The target, an HTH luxR-type domain-containing protein from Eubacteriales: MSQITFEENYRQVYRDLYRFALYTLGNPQDAEDVVSDAVVDAYQSYGKLRNQEAFRAWIFKILTAKCKRKLKEYVNKTVELEESGLAQEDREWTVEESQDVRDAFFTLSEEERLIISMSVFGGYNSKEIGKSLLIRDTTVRSKLSRAFDKMQKVLEGQKGGAYEAG

The starting minibinder, 77 residues long: MFSNMSLEDRIFYLMILIRALKEMDIDDEGKELLEKSEKFLEFVEENEDEVDEEELEEVLEYLEELIKEIKKAKANQ

Structure prediction before any mutation:
Amino acid sequence: MSQITFEENYRQVYRDLYRFALYTLGNPQDAEDVVSDAVVDAYQSYGKLRNQEAFRAWIFKILTAKCKRKLKEYVNKTVELEESGLAQEDREWTVEESQDVRDAFFTLSEEERLIISMSVFGGYNSKEIGKSLLIRDTTVRSKLSRAFDKMQKVLEGQKGGAYEAG
Amino acid sequence: MFSNMSLEDRIFYLMILIRALKEMDIDDEGKELLEKSEKFLEFVEENEDEVDEEELEEVLEYLEELIKEIKKAKANQ
């Protein structure tokens, strides 16, 4: 039973949907495309949503699946492009125009980025993330902790060239 | 300073630091800071054009240092 229009629900989450896709994928155009695809799917299925309180989790589940598929495309493209070791064709947004935080975030694995994005943009707790990714909530918490530590080390290295006063 | 980062990336980092603190054993002082930081984040997200960037950078530095001190104290046990 829908007492709120799709458009009203979407307006309350669209920034977080876009941020989720943008930080997970590292490419603004791909993020727009993936969000648009997820919104179309969600709109077409909106009549099946029984509980309005579930809208956020529901649409993020659709978006998560779309992002996972897009990330797999990046892996396939990277394998195709370079054999000299390190991939050079990272997302334009992440590599050449990136800030310290973006650099640190994109050193993380696909799964680590997805878990963080689900937590900070999707509003998922560790149990919900674990259910979505078929891992235990304690594993989610451990992966979050490790991912954060990795980011801090990268940020420390960038700042720690000459100046680590403090 | 985080001044060489875009505003959006600094807000993202704020979200990450707050989330990291939620996973840690923090005392009452840390809990108060976490609550204030969550309210600050709420304000920043609703009022991006009016964000005091100096205050944002100070919050980021303080949270980052608090997390480091908690981890350092835990490692020394």

The site is mostly helical. The target offers a nonpolar surface that includes Tyr23, Val101, Phe105, Val120, Phe121, Phe148 and Met151, along with polar residues such as Arg15, Arg102, Arg141, Asp149 and Gln152. The binder lays its first helix across the nonpolar surface, while its third helix adds polar contacts.

All structures and effects on binding here are computed, not measured. Each design makes one or more swaps in the working design, the best binder so far.

## Design 1: loop and third helix

The swaps are Glu48→Asp and Lys71→Gln. The binder's Glu48, in a loop, forms salt bridges with target Arg15 and Arg19. Its Lys71, in the third helix, pairs with target Asp149 and hydrogen-bonds to Gln152. If built, would this variant bind better than the start?

Prediction: Probably not; it falls short, and the start remains the working design. The shorter Asp48 keeps only target Arg15, and the neutral Gln71 keeps only target Gln152. The lost salt bridges probably explain the drop, though neither swap is tested alone.

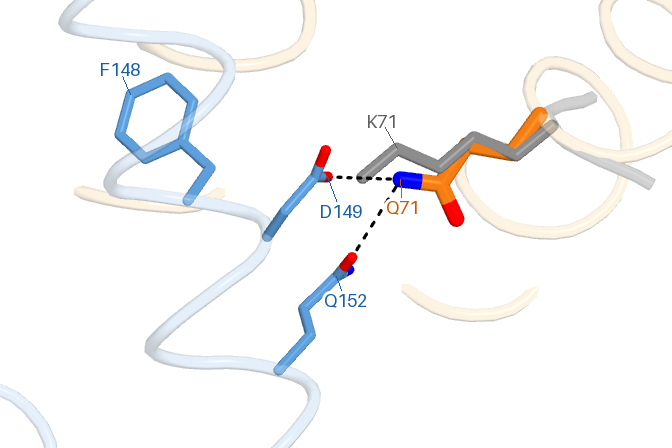
Lys71→Gln, with the old side chain gray, the new one orange, and target Phe148, Asp149 and Gln152 blue. Here and below, any dashes link polar atoms that lie close in one sampled model; the text follows the consensus of the predictions, so the two can differ.

## Design 2: first helix

Leu17→Glu and Ala20→Val replace first-helix residues that have no lasting contact with the target. Is it fair to say that this variant outperforms the working design?

Prediction: Yes, and both swaps carry forward. Binder Glu17 rests against target Phe148, while binder Val20 meets target Leu144, Ser145 and Phe148. Salt bridges to target Arg141 and Lys159 disappear. Valine plausibly fills nonpolar space that alanine cannot reach, but the credit belongs to the pair.

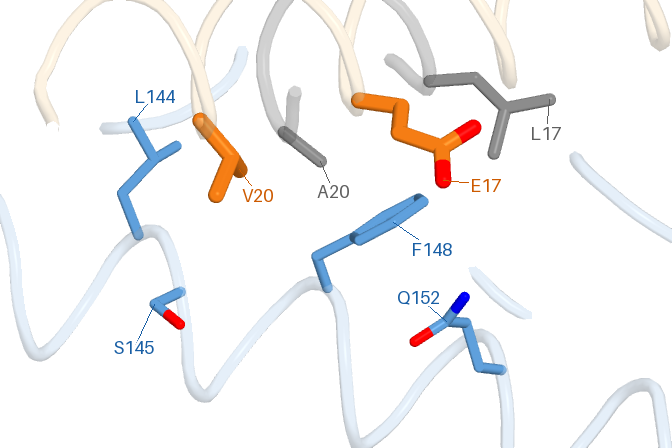
Ala20→Val and Leu17→Glu beside target Leu144, Ser145, Phe148 and Gln152.

## Design 3: position 57

Glu57→Asn removes a charge from the third helix, at a position with no regular target partner. Does it help or hurt?

Prediction: Neither, so it is not kept. The asparagine also stays clear of the target, which probably explains the tie.

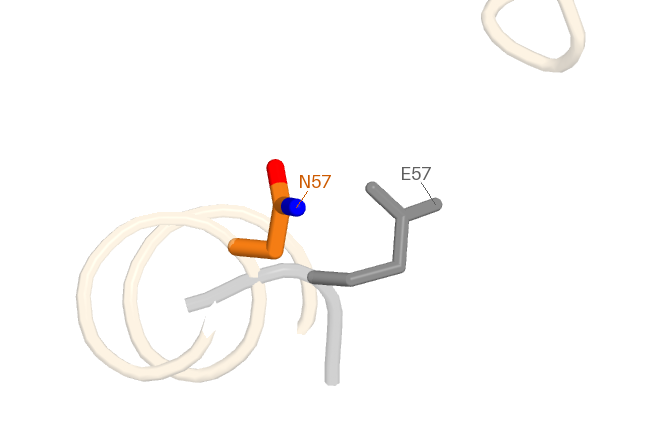
Glu57→Asn, with no target residue close enough to draw.

## Design 4: position 67

Ile67→Val trims a third-helix side chain that makes no consistent target contact. Would this variant beat the working design at binding?

Prediction: Probably not; they are about even, and isoleucine stays. Valine finds no target partner either, and its similar branched, nonpolar shape likely makes it an adequate substitute.

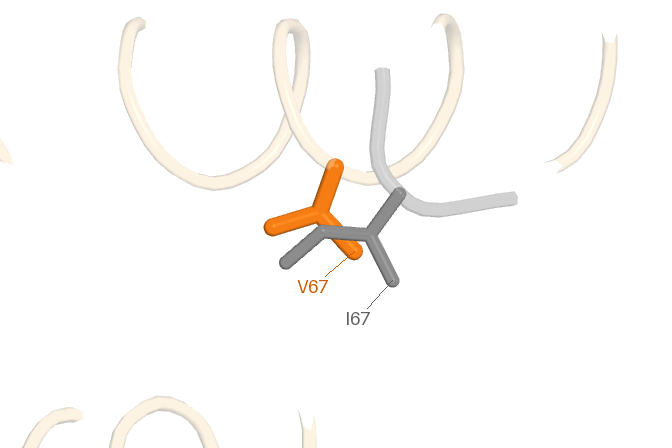
Ile67→Val, with no target residue near enough to show.

## Design 5: position 35

Glu35→Lys reverses a charge on the second helix, where the glutamate does not engage the target. Can we say that this variant binds better?

Prediction: No, it performs on par and is set aside. Lysine does not engage the target either, so the sign of this charge seems to matter little.

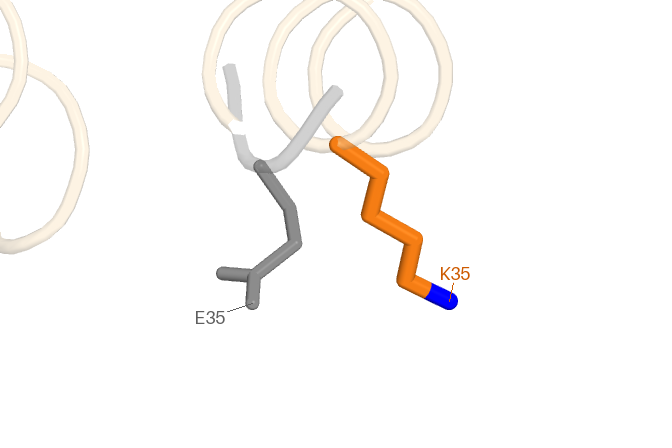
Glu35→Lys, with no target residue within drawing range.

## Design 6: position 5

Met5→Phe puts an aromatic ring in place of a loop residue that leans on target Val101. Does it help or hurt?

Prediction: Neither, and methionine stays. The ring keeps target Val101 and also reaches Leu155. An added nonpolar contact does not always bring a predicted gain.

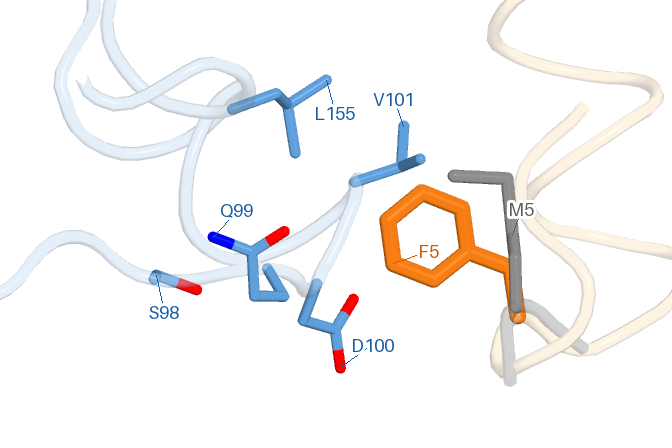
Met5→Phe near target Asp100, Val101 and Leu155.

## Design 7: position 9

Asp9→Asn neutralizes a first-helix residue. The aspartate forms a salt bridge with target Arg102, touches Val101, and hydrogen-bonds to the target backbone at Asp100 and Val101. If made, would the variant outdo the working design?

Prediction: Probably not; the two are level, and aspartate stays. Asparagine retains only the packing against target Val101. The contacts do not explain why losing the polar bonds costs so little.

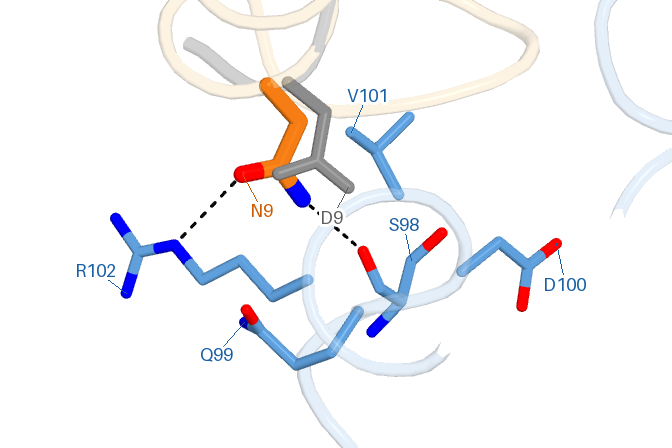
Asp9→Asn beside target Asp100, Val101 and Arg102.

## Design 8: positions 12 and 17

Phe12→Val and Glu17→Lys both alter the first helix. The phenylalanine sits among target Tyr23, Phe105, Val120 and Phe121, and the glutamate lies against target Phe148. Is it fair to expect stronger binding?

Prediction: No, the variant does far worse and is dropped. The binder shifts, with its Val12 touching target Arg19, Tyr23 and Phe121, and its Lys17 hydrogen-bonding to target Gln152. Valine is probably too small to fill the aromatic cluster, although the charge reversal may contribute.

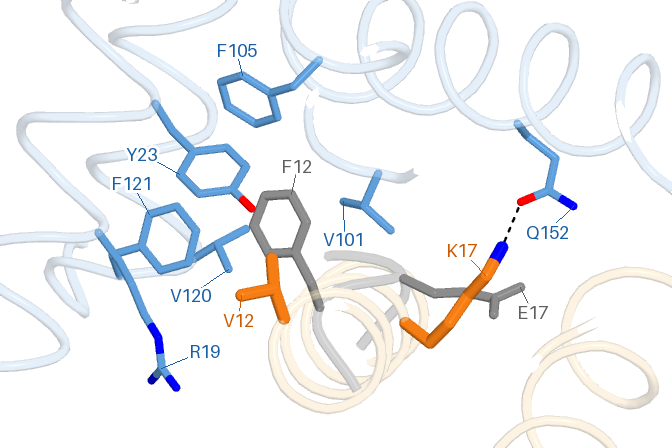
Phe12→Val and Glu17→Lys with target Arg19, Tyr23, Phe105, Val120, Phe121 and Gln152.

## Design 9: position 4

Asn4→Lys adds a positive charge at a loop position that only grazes target Ser98. Does it help or hurt?

Prediction: Neither, so the working design is unchanged. Lysine brushes the same serine, apparently too lightly to matter.

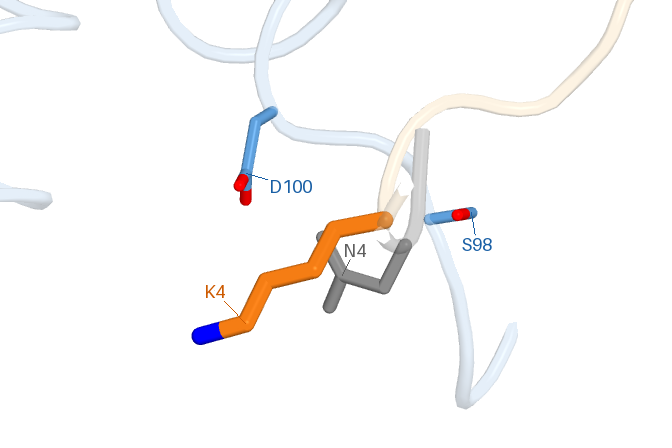
Asn4→Lys near target Ser98 and Asp100.

## Design 10: positions 12 and 20

Phe12→Asp replaces the ring in the target's aromatic cluster, and Val20→Tyr enlarges the residue facing target Leu144, Ser145 and Phe148. Would this variant beat the working design?

Prediction: Probably not; it falls far short and is discarded. No reliable placement of the binder emerges, so its new contacts are unknown. A charge among aromatic rings or crowding by the tyrosine could each disrupt the fit.

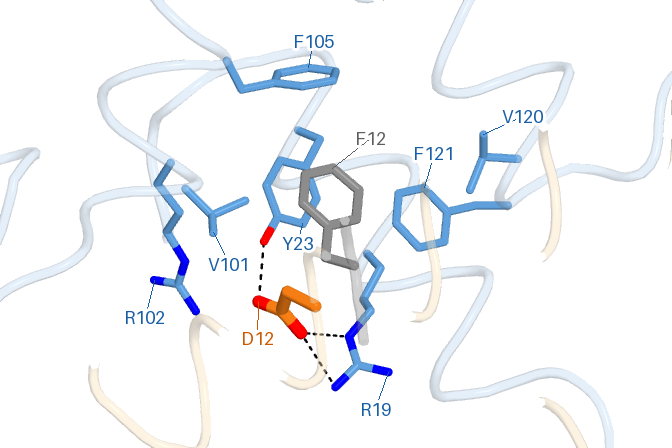
Phe12→Asp with target Tyr23, Val101, Phe105, Val120 and Phe121.

## Design 11: position 17

Glu17→His exchanges the first-helix acid beside target Phe148 for a polar ring. Can we say that this variant outperforms the working design?

Prediction: No, they are on par, and glutamate stays. Histidine rests on the same phenylalanine while nearby contacts rearrange. This suggests that the position does not need a negative charge.

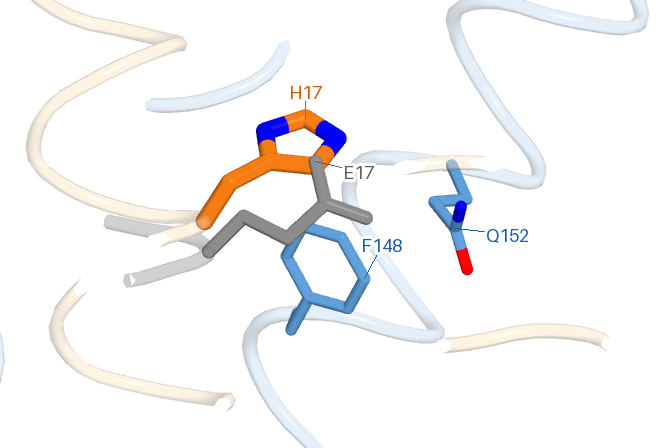
Glu17→His beside target Phe148 and Gln152.

## Design 12: position 20

Val20→Asp puts an acid of similar size where the first helix meets target Leu144, Ser145 and Phe148. Does it help or hurt?

Prediction: It hurts badly, so valine stays. Aspartate still touches target Ser145 and Phe148 but loses Leu144. Stripping water from a carboxylate is costly, and this largely nonpolar patch probably offers little in return.

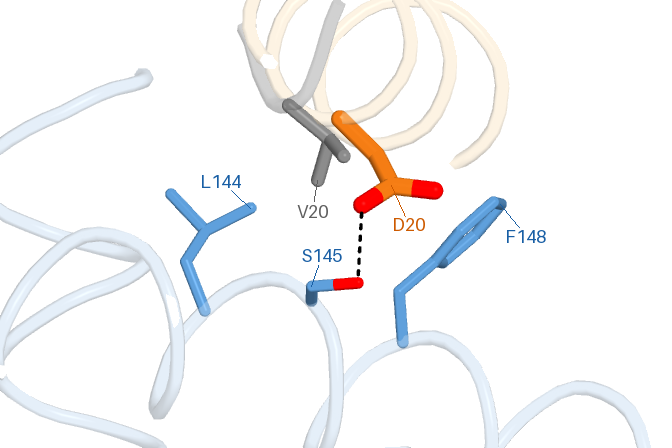
Val20→Asp against target Leu144, Ser145 and Phe148.

## Design 13: position 12

Phe12→Asp now comes alone, removing the ring that lies among target Tyr23, Phe105, Val120 and Phe121. If built, would this variant bind better than the working design?

Prediction: Probably not; it fares far worse and is rejected. The binder shifts, and the aspartate instead touches target Tyr18 and forms a salt bridge with target Arg19. Binder Glu8 and Asp9 lose their bridges to target Arg102. Since this swap suffices for a large loss, the ring likely anchors the first helix.

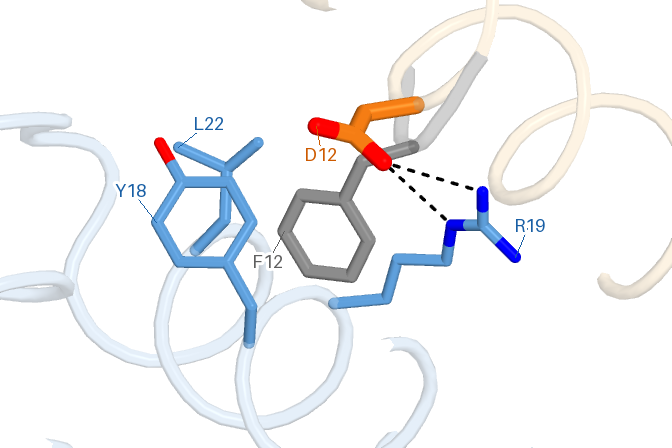
Phe12→Asp, with the old binder laid onto the new pose, near target Tyr18, Arg19 and Leu22.

## Design 14: positions 2, 5 and 23

The swaps are Phe2→Asp, Met5→Ile and Glu23→Arg. In the binder's opening loop, Phe2 has no regular partner and Met5 touches target Val101. Its first-helix Glu23 hydrogen-bonds to target Ser126 and lies against Arg141. Is it fair to expect an improvement?

Prediction: No, the variant underperforms by a wide margin, and none of the swaps is kept. The binder cannot be placed with any certainty. The new arginine might repel target Arg141, but its effect cannot be separated from the loop swaps.

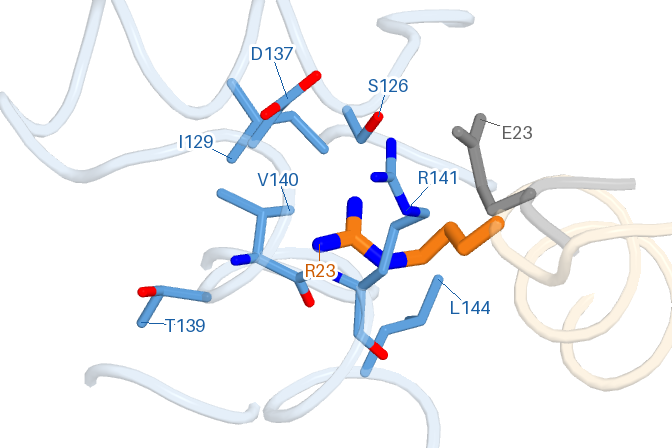
Glu23→Arg, with the variant laid onto the earlier design's pose, near target Ser126, Arg141 and Leu144.

## Design 15: positions 4, 17 and 70

Asn4→Lys returns alongside Glu17→Met and Ile70→Val. The asparagine skims target Ser98, the glutamate touches target Phe148, and the third-helix isoleucine has no lasting target contact. Does the combination help or hurt?

Prediction: It helps, and all three swaps enter the working design. Each new residue has the same target partners as its predecessor, or none in the case of valine. Elsewhere, binder Glu64 gains a hydrogen bond to target Gln152, binder Ile67 reaches target Phe148, and binder Lys71 pairs with target Asp149. Binder Tyr13 lets go of target Gln152.

Methionine plausibly suits an aromatic neighbor better than glutamate, and the smaller valine may let the third helix settle differently. Asn4→Lys makes no clear difference alone, but neither of the others is isolated.

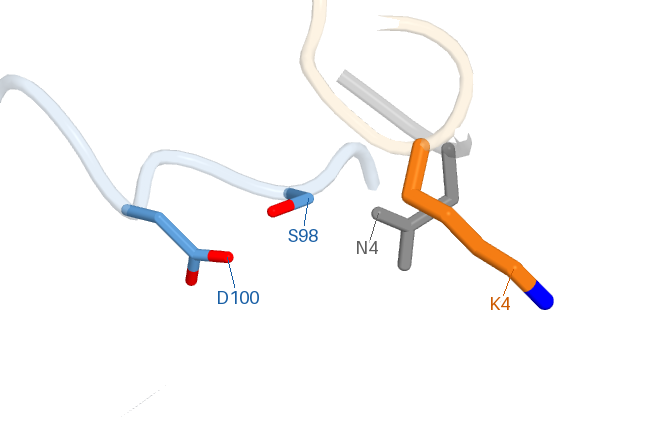
Asn4→Lys beside target Ser98 and Asp100.

## Design 16: positions 12 and 16

Phe12→Ile and Ile16→Leu keep both first-helix positions nonpolar. The phenylalanine now contacts target Tyr23, Val101, Phe105 and Phe121, while the isoleucine meets target Ile116, Phe148 and Met151. Would this variant beat the working design?

Prediction: Probably not; it falls short and is dropped. Binder Ile12 holds only target Tyr23 and Phe121, and binder Leu16 trades target Ile116 for Val120. The salt bridges to target Arg102 also break. Shape seems to matter as well as greasiness, though either swap could be responsible.

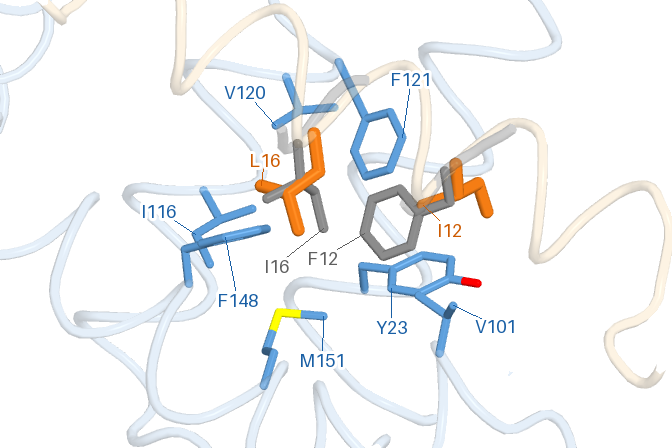
Phe12→Ile and Ile16→Leu among target Tyr23, Ile116, Val120, Phe121, Phe148 and Met151.

## Design 17: position 68

Lys68→Asn shortens and neutralizes a third-helix residue that only just reaches target Gln152. Can we say that this variant binds better?

Prediction: Yes, and it becomes the working design. Asparagine forms a hydrogen bond with target Gln152. Amides can both donate and accept such bonds, and the shorter side chain probably holds its position more readily than a flexible lysine.

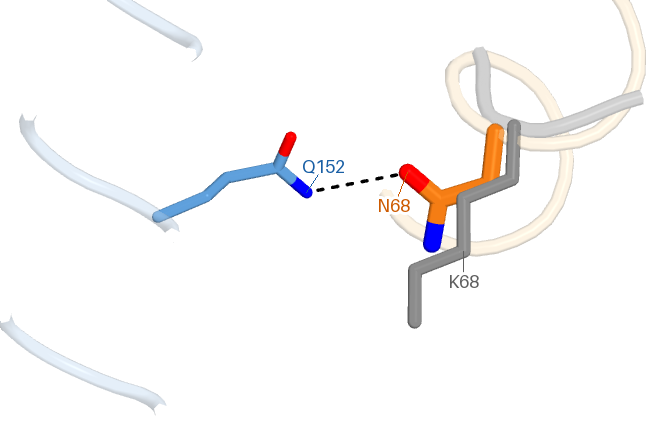
Lys68→Asn beside target Gln152.

## Design 18: position 9

Asp9→Gln puts a longer, neutral side chain in the first helix. The aspartate lies along target Asp100, Val101 and Arg102, close to the like charge of the first, bonded to the backbone of the second and salt-bridged to the third. Does the swap help or hurt?

Prediction: It hurts, so aspartate stays. Glutamine keeps only the packing and backbone bond with target Val101. Asparagine also gives up the salt bridge yet ties in design 7, so charge alone is an unlikely explanation. Glutamine's extra length may matter, as may the changed working design.

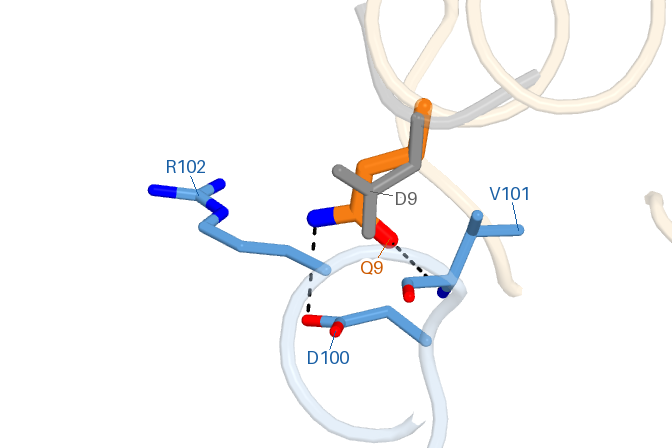
Asp9→Gln beside target Asp100, Val101 and Arg102.

## What this target wants

The overall best is design 17, which carries Asn4→Lys, Leu17→Met, Ala20→Val, Lys68→Asn and Ile70→Val. It is predicted to bind far better than the start, with a confidently modelled interface.

Its sequence: MFSKMSLEDRIFYLMIMIRVLKEMDIDDEGKELLEKSEKFLEFVEENEDEVDEEELEEVLEYLEELINEVKKAKANQ

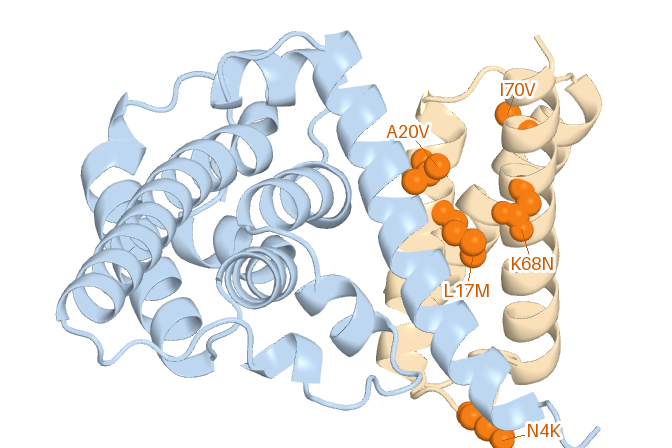
The final complex, with the target pale blue, the binder pale orange and side chains that differ from the start as orange spheres.

The predictions favor a first helix with a closely fitted nonpolar face. On the binder, that means a large aromatic Phe12 for the cluster around target Phe105 and Phe121, a branched Ile16 for target Ile116 and Met151, and a compact Val20 for target Leu144 and Phe148. Binder position 17 is more tolerant, with methionine in the best design.

Around this core, they favor polar partners: a short side chain at binder position 9 near target Val101 and Arg102, binder Asn68 for target Gln152, and probably binder Glu48 and Lys71 for target Arg15 and Asp149, respectively. The single swaps at binder positions 4, 5, 35, 57 and 67 make little predicted difference.

Above all, the predictions argue against aspartate at binder positions 12 and 20, and less strongly against glutamine at 9. Replacing the ring at 12 with a smaller nonpolar group, or placing arginine at 23 near target Arg141, also looks unfavorable, though that evidence comes only from combined swaps.